User: A glycine set in a helix, with no side chain to cover its backbone, stands out at this site on molybdopterin-guanine dinucleotide biosynthesis protein B from Bacillaceae. I have a 72-residue minibinder design for this target.

Target sequence: MVKPLLFQVAGYQNSGKTTLSLTMIQQMTAAGLKVATIKHHGHGGRPEVVESKDSGKHVMAGAAVSLVEGGGRLIIQAESGSWSLPEEIDLLSFFNPDVILIEGHKHESYPKAVILRDKNDIELLGKLENIQVVLCRDPELVNMLKDTAVPVLNMEHGADWITTHLINKL

Starting binder: SRALLEEQEFYRGQAQGREAAVIIQGEFVSEAIGNGESKESVQDKRDALKEYKANYKKAQQDVADVEAEIAQ

Predicted complex (target, then binder):
């Protein structure tokens, strides 16, 4: 069974997860990979529905899922009581991506990059599973960890390293 | 087998993260002593280091176990 590669970008709020994710998407797409993404909407309830679109109007009226397409663009909006990460992965797998990039869900056990803002983020290294690379915003941390088995990089080189790492697994 | 190699990658990633935590926490202990922090503060950091070292030792054993199984 052929599955997309799953990869997580993990870190505390304001660690640079979104910036790293965007750079990785650009690099993987430029390399010819089809990328799908998942992001957990944190605390604050439900993501906003785009009510001004026909798809959003149908969902607000009670449709379980609505799809609007045109000009090669597709917008889909769906409601359910809850969504699990495996369900979200199955949904995105319909599009036959090479990679599903997961921003957040840090306690899940998929292969991940962990971003450290500074030494105070150390608990992530003690608690999170399946850490493939550590990215440090503080250059002093890179030097401190240089002799460990885990790859440790500054933020500038992280996207390149991860993109190459994933391509080599395909 | 591929399942066993995936398990190896998982446990190696565990051990790698735990090793890094030990190194960083060791630096916190050293800094606390050098900065003259209270005995209680230093002891709290030493207790955390001990926990991280135990977790690292467990992760190393898990790696060793899976690698021994692969070698069979």
């Amino acid at each position: 069974m052929v599955k997309p590669l799953l990869f997580q970008v993990a870190g505390y709020q304001n660690s640079g997860k979104t910036t790293l994710s965007l750079t990785m998407i650009q690099q993987m797409t430029a390399a010819g990979l089809k990328v799908a993404t998942i992001k957990h909407h944190g605390h604050g309830g439900r993501p906003e529905v785009v009510e001004s679109k026909d798809s959003g109007k149908h969902v607000m009226a009670g449709a379980a899922v609505s799809l609007v397409e045109g000009g090669g663009r597709l917008i889909i909006q769906a409601e359910s009581g809850s969504w699990s990460l495996p369900e979200e992965i199955d949904l995105l797998s319909f599009f036959n991506p090479d990679v599903i990039l997961i921003e957040g869900h840090k306690h899940e056990s998929y292969p991940k990059a962990v971003i450290l803002r500074d030494k105070n983020d150390i608990e992530l290294l003690g608690k999170l599973e399946n850490i493939q690379v550590v990215l440090c915003r503080d250059p002093e941390l890179v030097n401190m960890l240089k002799d460990t088995a885990v790859p440790v990089l500054n933020m500038e080189h992280g996207a390149d390293w991860i993109t190459t790492h994933l391509i080599n697994k395909l | 087998s591929r399942a066993l190699l995936e398990e190896q990658e998982f446990y190696r990633g565990q051990a790698q993260g735990r090793e890094a935590a030990v190194i960083i926490q060791g630096e916190f202990v050293s800094e606390a002593i050098g900065n003259g922090e209270s005995k209680e503060s230093v002891q709290d950091k030493r207790d955390a280091l001990k926990e991280y070292k135990a977790n690292y030792k467990k992760a190393q054993q898990d790696v060793a176990d899976v690698e021994a199984e692969i070698a069979q």

Expert: The structures and binding effects I describe may be plausible, but all are computed predictions, with nothing measured. Each variant carries substitutions in the binder and is compared with its parent, the best design up to that point.

User: Does E31F make this a better binder?

Expert: No, it is predicted to be a worse one. Glu31, in the binder's first helix, trades its negative charge for an aromatic ring. Neither version can be placed reliably on the target, so contacts cannot explain the drop. The starting design remains the parent.

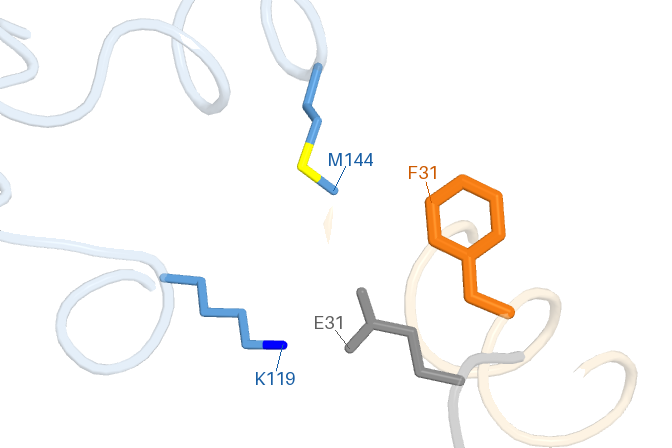
E31F with target Lys119 and Met144, showing the old side chain in gray, the new one in orange and target residues in blue. These views use one predicted model apiece and draw its polar contacts as dashes; the description keeps to bonds found in a majority of the models.

User: Does G13E+F28N disrupt association with the target?

Expert: Yes, the modelled association is weaker. The first helix gains an acid at position 13 and swaps a ring for a small amide at 28. The binding geometry is still uncertain, and neither substitution can be blamed separately. Both are dropped.

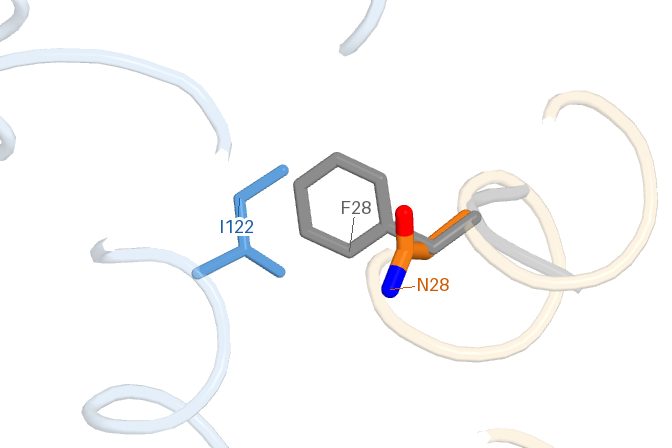
F28N with target Ile122, the old binder overlaid on the new pose.

User: If E19D+E31L went in, would the complex be more or less stable?

Expert: Less stable, by prediction. One first-helix glutamate is shortened and another becomes hydrophobic. Without a dependable structure of the complex, the cause stays open, and the parent is unchanged.

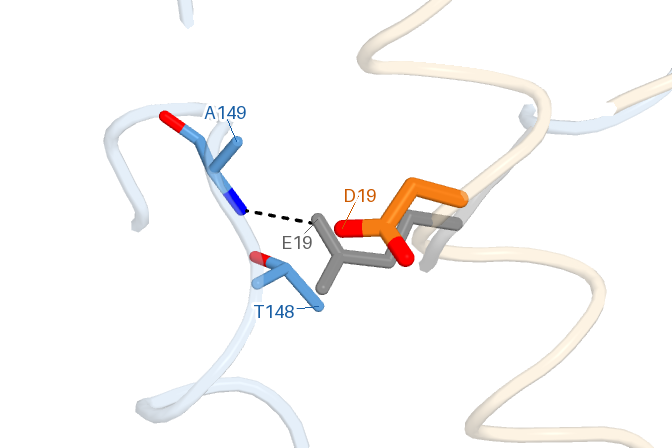
E19D with target Thr148 and Ala149.

User: Were the binder to carry Y52R, how would it fare relative to the parent?

Expert: Likely worse, the prediction says. Tyr52 in the binder's second helix gives way to a flexible, positively charged side chain. Neither design settles convincingly on the target, so I can point to no lost contact. The tyrosine stays.

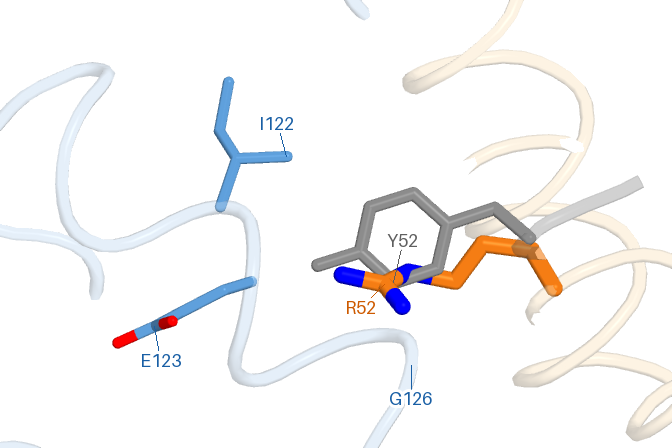
Y52R with target Ile122, Glu123 and Gly126.

User: Would it bind better or worse after A20L?

Expert: Worse, as computed. Leucine adds hydrophobic bulk to the first helix, but the binder's placement remains too doubtful to say what that bulk meets. The variant is set aside.

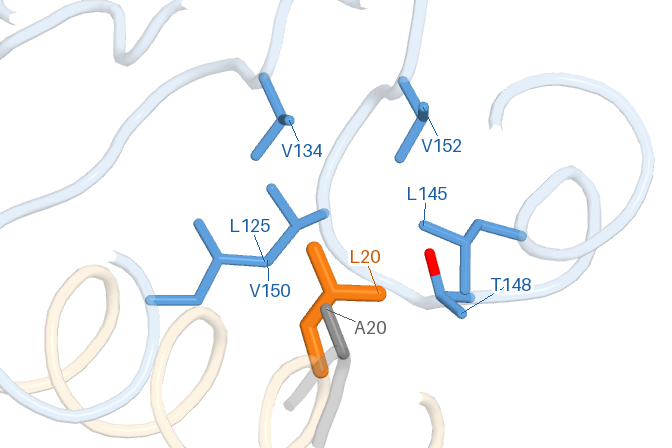
A20L with target Leu125, Val134, Leu145, Thr148, Val150 and Val152.

User: I'm thinking about F28L. Worth it?

Expert: Probably, yes. A gain in binding is predicted. The binder now has a credible placement, with Leu28 of its first helix resting against target Lys119. Leucine may fit along the lysine's hydrocarbon stem more easily than a rigid ring does, though there are no trustworthy phenylalanine contacts to compare. This variant becomes the parent.

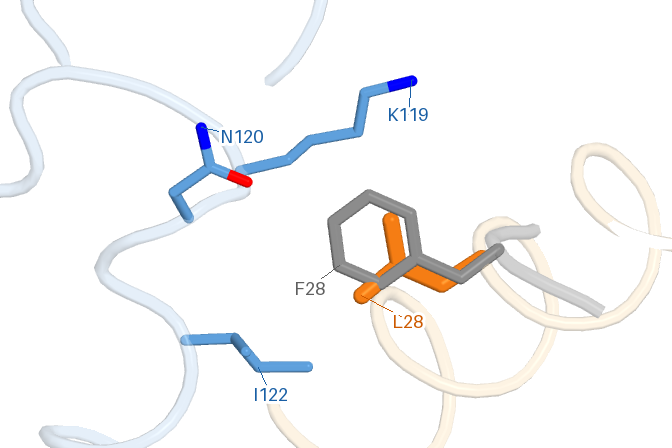
F28L with target Lys119, Asn120 and Ile122.

User: Does E19L improve on that?

Expert: No, predicted binding is about the same. Binder Glu19 lies against target Thr148 and hydrogen-bonds to the Ala149 backbone, whereas leucine finds no lasting partner. Binder Gln16 picks up a bond to that backbone, and binder Arg18 and Glu51 engage target Lys127, while binder Glu9 and Phe10 lose contacts. These changes may cancel out. The parent keeps Glu19.

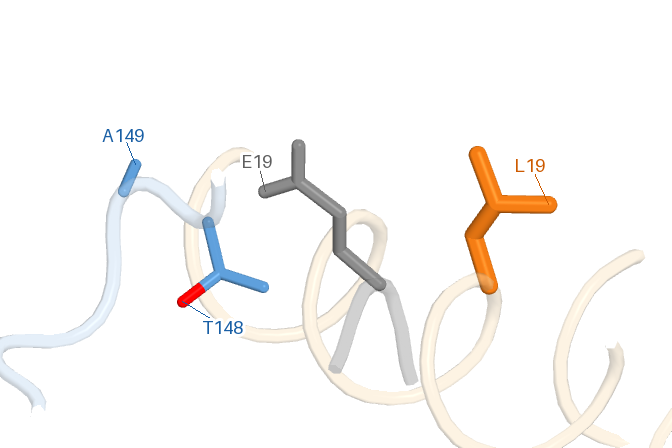
E19L with target Thr148 and Ala149.

User: Does E31K disrupt the association?

Expert: Yes, it is expected to. Binder Glu31 forms a salt bridge with target Lys119, although it also sits near the like-charged target Glu140. With lysine there, the binder no longer has a well-defined placement. Repulsion from Lys119 is a plausible cause, and the substitution is left behind.

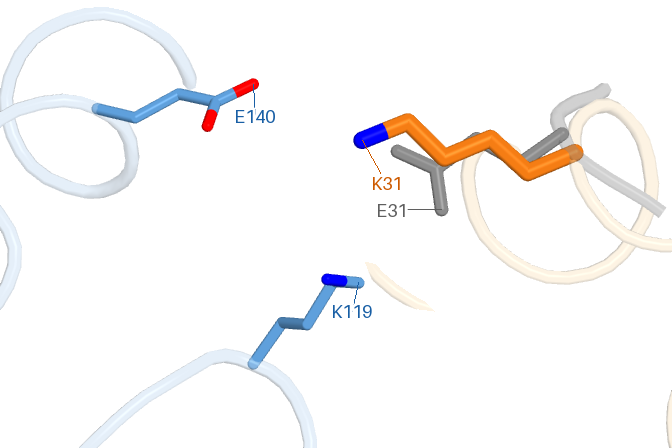
E31K with target Lys119 and Glu140.

User: With G17L+A48I, would the complex be more or less stable?

Expert: Far more stable, according to the prediction. Gly17 in the binder's first helix only grazes target Leu125 and Ile131, while Leu17 nestles against both and reaches Val134 and Val150. The binder shifts, its Gln14 and Gln16 gaining hydrogen bonds to the backbone of target Ile131 and Ala149, respectively, as its Glu9 and Phe10 give up contacts.

Position 48, in the second helix, has no consistent contact before or after. That suggests covering the hydrophobic patch matters most, and replacing glycine may also steady the helix, but this variant does not separate the substitutions. Both are carried forward.

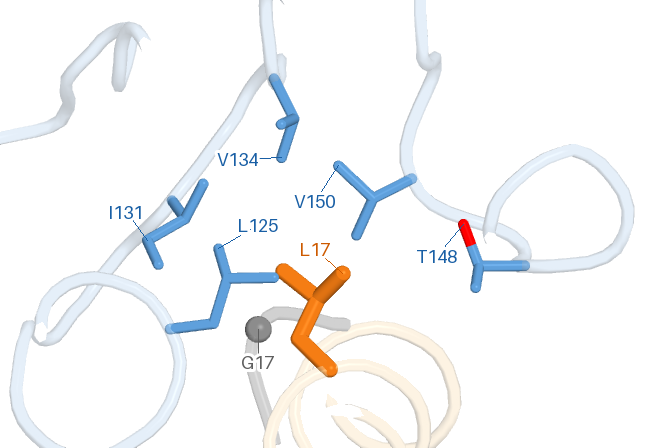
G17L with target Leu125, Ile131, Val134, Thr148 and Val150.

User: How would a binder carrying Q16A fare against this parent?

Expert: Far worse, by prediction. Alanine at this first-helix position still touches target Thr148, but it lacks the amide with which Gln16 hydrogen-bonds to the target's Ala149 backbone. Losing that bond probably explains the fall, despite new packing between binder Gln14 and target Asn130. Gln16 is retained.

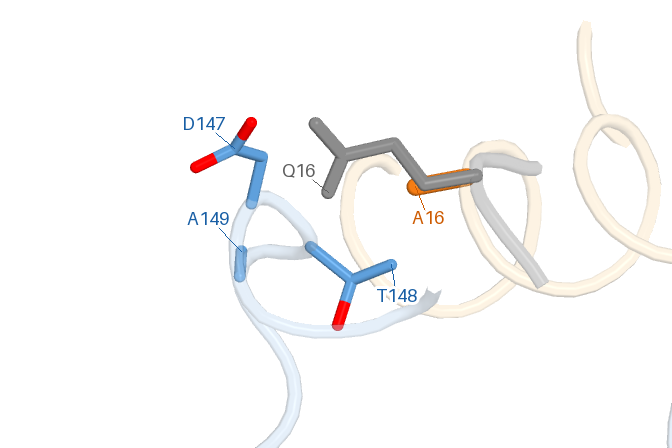
Q16A with target Asp147, Thr148 and Ala149.

User: Better or worse binding after Q25E?

Expert: Worse, apparently, in the modelled complex. Glutamine and glutamate at this first-helix position both just brush target Ile122, and binder Gln14 and Leu17 even gain some packing. The contacts don't explain the loss, though a charge beside a hydrophobic residue could be costly. The parent stands.

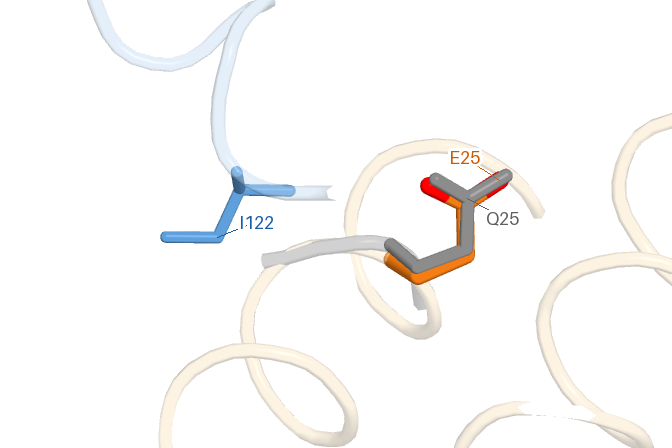
Q25E with target Ile122.

User: What about Y52L? Is it worth making?

Expert: Probably, since binding is predicted to improve. Leucine lies against the same target residues as tyrosine: Glu123, Gly126 and Lys127. The differences appear elsewhere, with binder Leu17 meeting target Thr148, binder Leu28 meeting Lys119 and binder Ile48 meeting Glu123, while binder Arg18 stops leaning on Lys127. The smaller side chain may let both helices seat more snugly. This is the new parent.

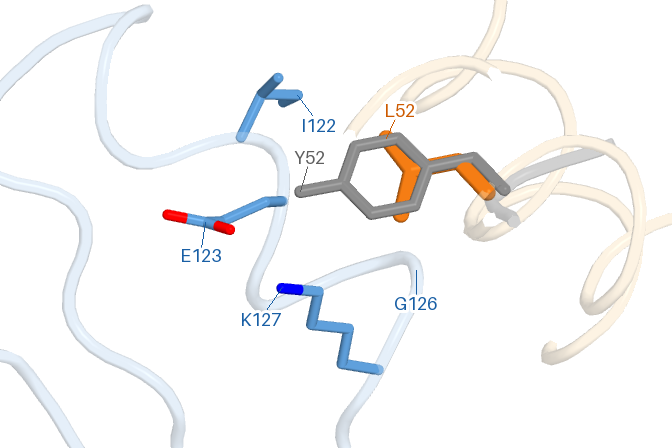
Y52L with target Ile122, Glu123, Gly126 and Lys127.

User: Does E31Q make it a better binder?

Expert: No, the prediction is essentially unchanged. The salt bridge to target Lys119 gives way to a glancing contact, so that bridge seems dispensable here. Set beside E31K, this suggests that a neutral amide is tolerated where a reversed charge is not. Glu31 stays in the binder.

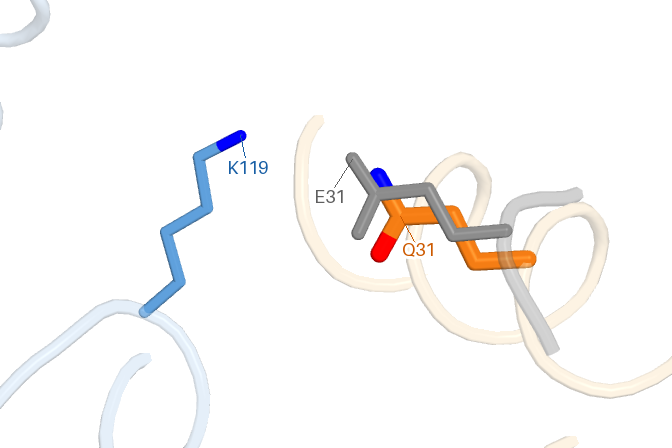
E31Q with target Lys119.

User: Does L17A+I48A disrupt association with the target?

Expert: Yes, severely, as modelled. Binder Ala17 only skims target Leu125, Thr148 and Val150 and no longer reaches Ile131 or Val134, while binder Ala48 hardly meets target Glu123. Backbone hydrogen bonds from binder Gln14 to target Asn130 and from binder Arg18 to target Gly126 also go. Since alanine favors helices, the larger pair probably contributes through packing, beyond any helix stabilization. Their separate shares remain unknown, and the parent keeps both.

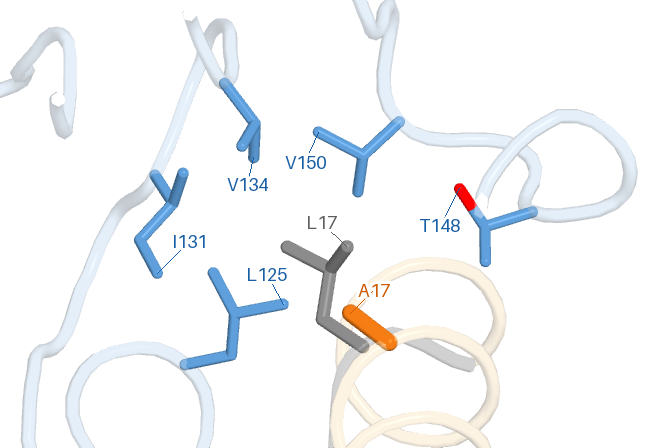
L17A with target Leu125, Ile131, Val134, Thr148 and Val150.

User: If R18K+V29L went in, would the complex gain or lose stability?

Expert: It is predicted to be about equally stable. Both positions are in the binder's first helix. Lys18 loses arginine's packing against target Gly126 but preserves the hydrogen bonds to the backbone of Leu125, Gly126 and Leu128, so either long, positive donor appears to serve. Position 29 makes no persistent contact as valine or leucine. Neither substitution is adopted.

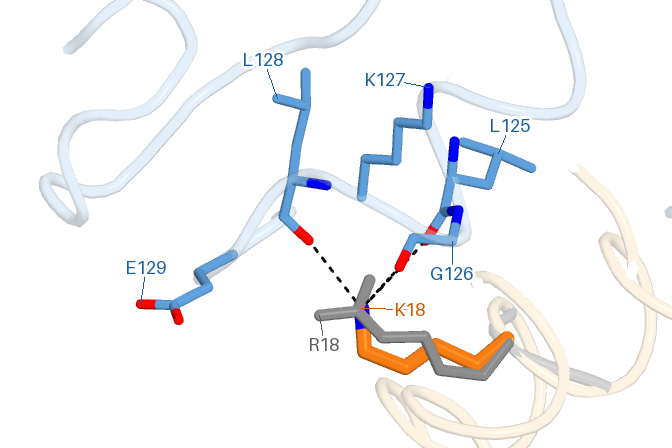
R18K with the target stretch from Leu125 to Glu129.

User: Were it to carry A21V+L52R, how would it compare with the parent?

Expert: It is expected to fare far worse. Val21, in the binder's first helix, touches target Ile122 and Gly126 as well as the Leu125 that alanine meets. Binder Arg52 gains a salt bridge and a backbone hydrogen bond with target Glu123, but sits near the positive Lys127. Meanwhile binder Leu17 loses target Leu125, binder Gln14 loses its bond to Asn130, and binder Glu51 stops packing against Lys127.

Valine may wedge the surfaces apart, or arginine may be repelled, which would fit Y52R too. The pair can't be disentangled, and both are discarded.

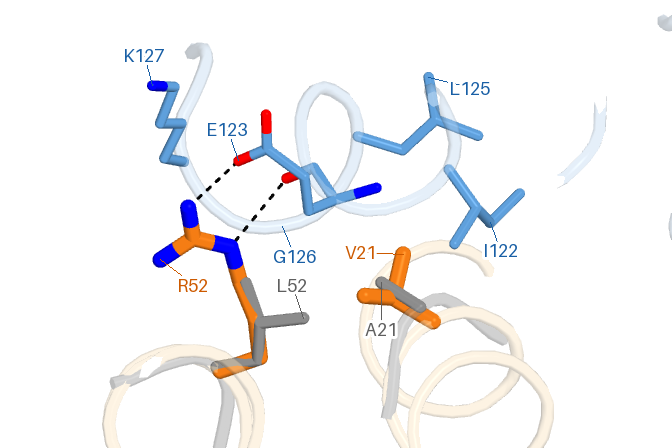
A21V+L52R with target Ile122, Glu123, Leu125, Gly126 and Lys127.

User: Would the binder bind better or worse after R18F?

Expert: Much worse, by prediction. Phenylalanine rests against target Leu125, but its ring cannot replace arginine's hydrogen bonds to the backbone of Leu125, Gly126 and Leu128. Nearby packing rearranges, and binder Gln14 loses its bond to target Asn130. Given that the lysine variant holds up, hydrogen bonding looks like this position's main job. Arg18 stays.

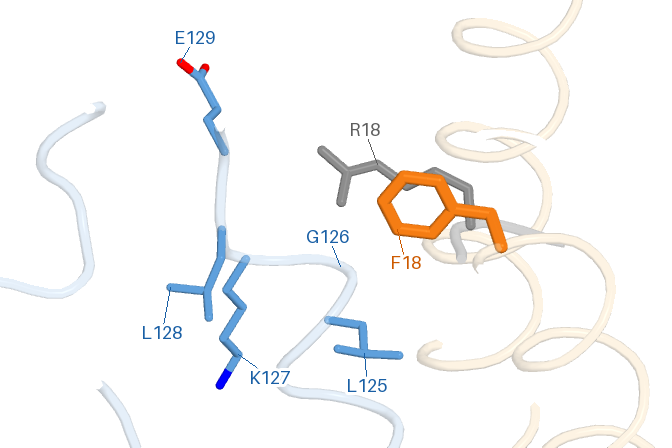
R18F with the target stretch from Leu125 to Glu129.

User: Which design comes out best overall, and what does this target want from a binder?

Expert: The best carries G17L+F28L+A48I+Y52L. It is predicted to bind far better than the start, with a confidently modelled interface.

Its sequence: SRALLEEQEFYRGQAQLREAAVIIQGELVSEAIGNGESKESVQDKRDILKELKANYKKAQQDVADVEAEIAQ

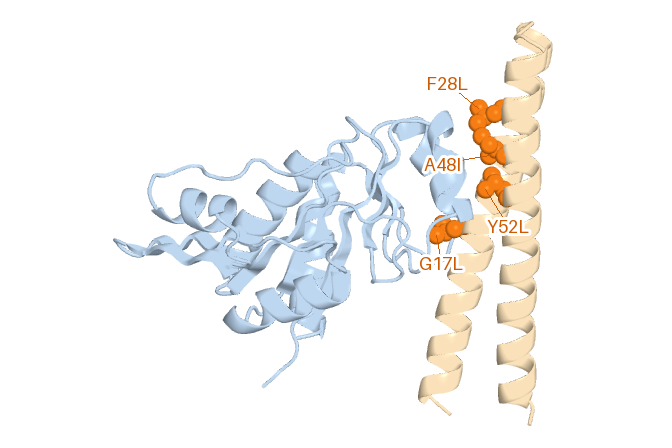
The whole final complex, with the target in pale blue, the binder in pale orange and side chains that differ from the start as orange spheres.

The predictions favor a hydrophobic center flanked by hydrogen bonds to the target's backbone. Binder Leu17 supplies that center, covering target Leu125, Ile131, Val134 and Val150, though its benefit is only seen together with binder Ile48. Beside it, position 16 favors a glutamine reaching target Ala149, and position 18 a positive donor, arginine or apparently lysine, for the backbone around target Gly126. Binder Gln14 and Asn55 add further backbone bonds, but neither is varied.

At binder positions 28 and 52, leucine is favored over the original aromatic rings, lying against target Lys119 and against Glu123, Gly126 and Lys127, respectively. Position 31 accepts glutamate or glutamine.

The predictions argue against removing the hydrogen-bonding groups at binder positions 16 or 18, shrinking 17 and 48 together, or placing glutamate at 25, lysine at 31 or arginine at 52, with or without valine at 21. On this surface, they favor close packing and backbone hydrogen bonds more consistently than salt bridges.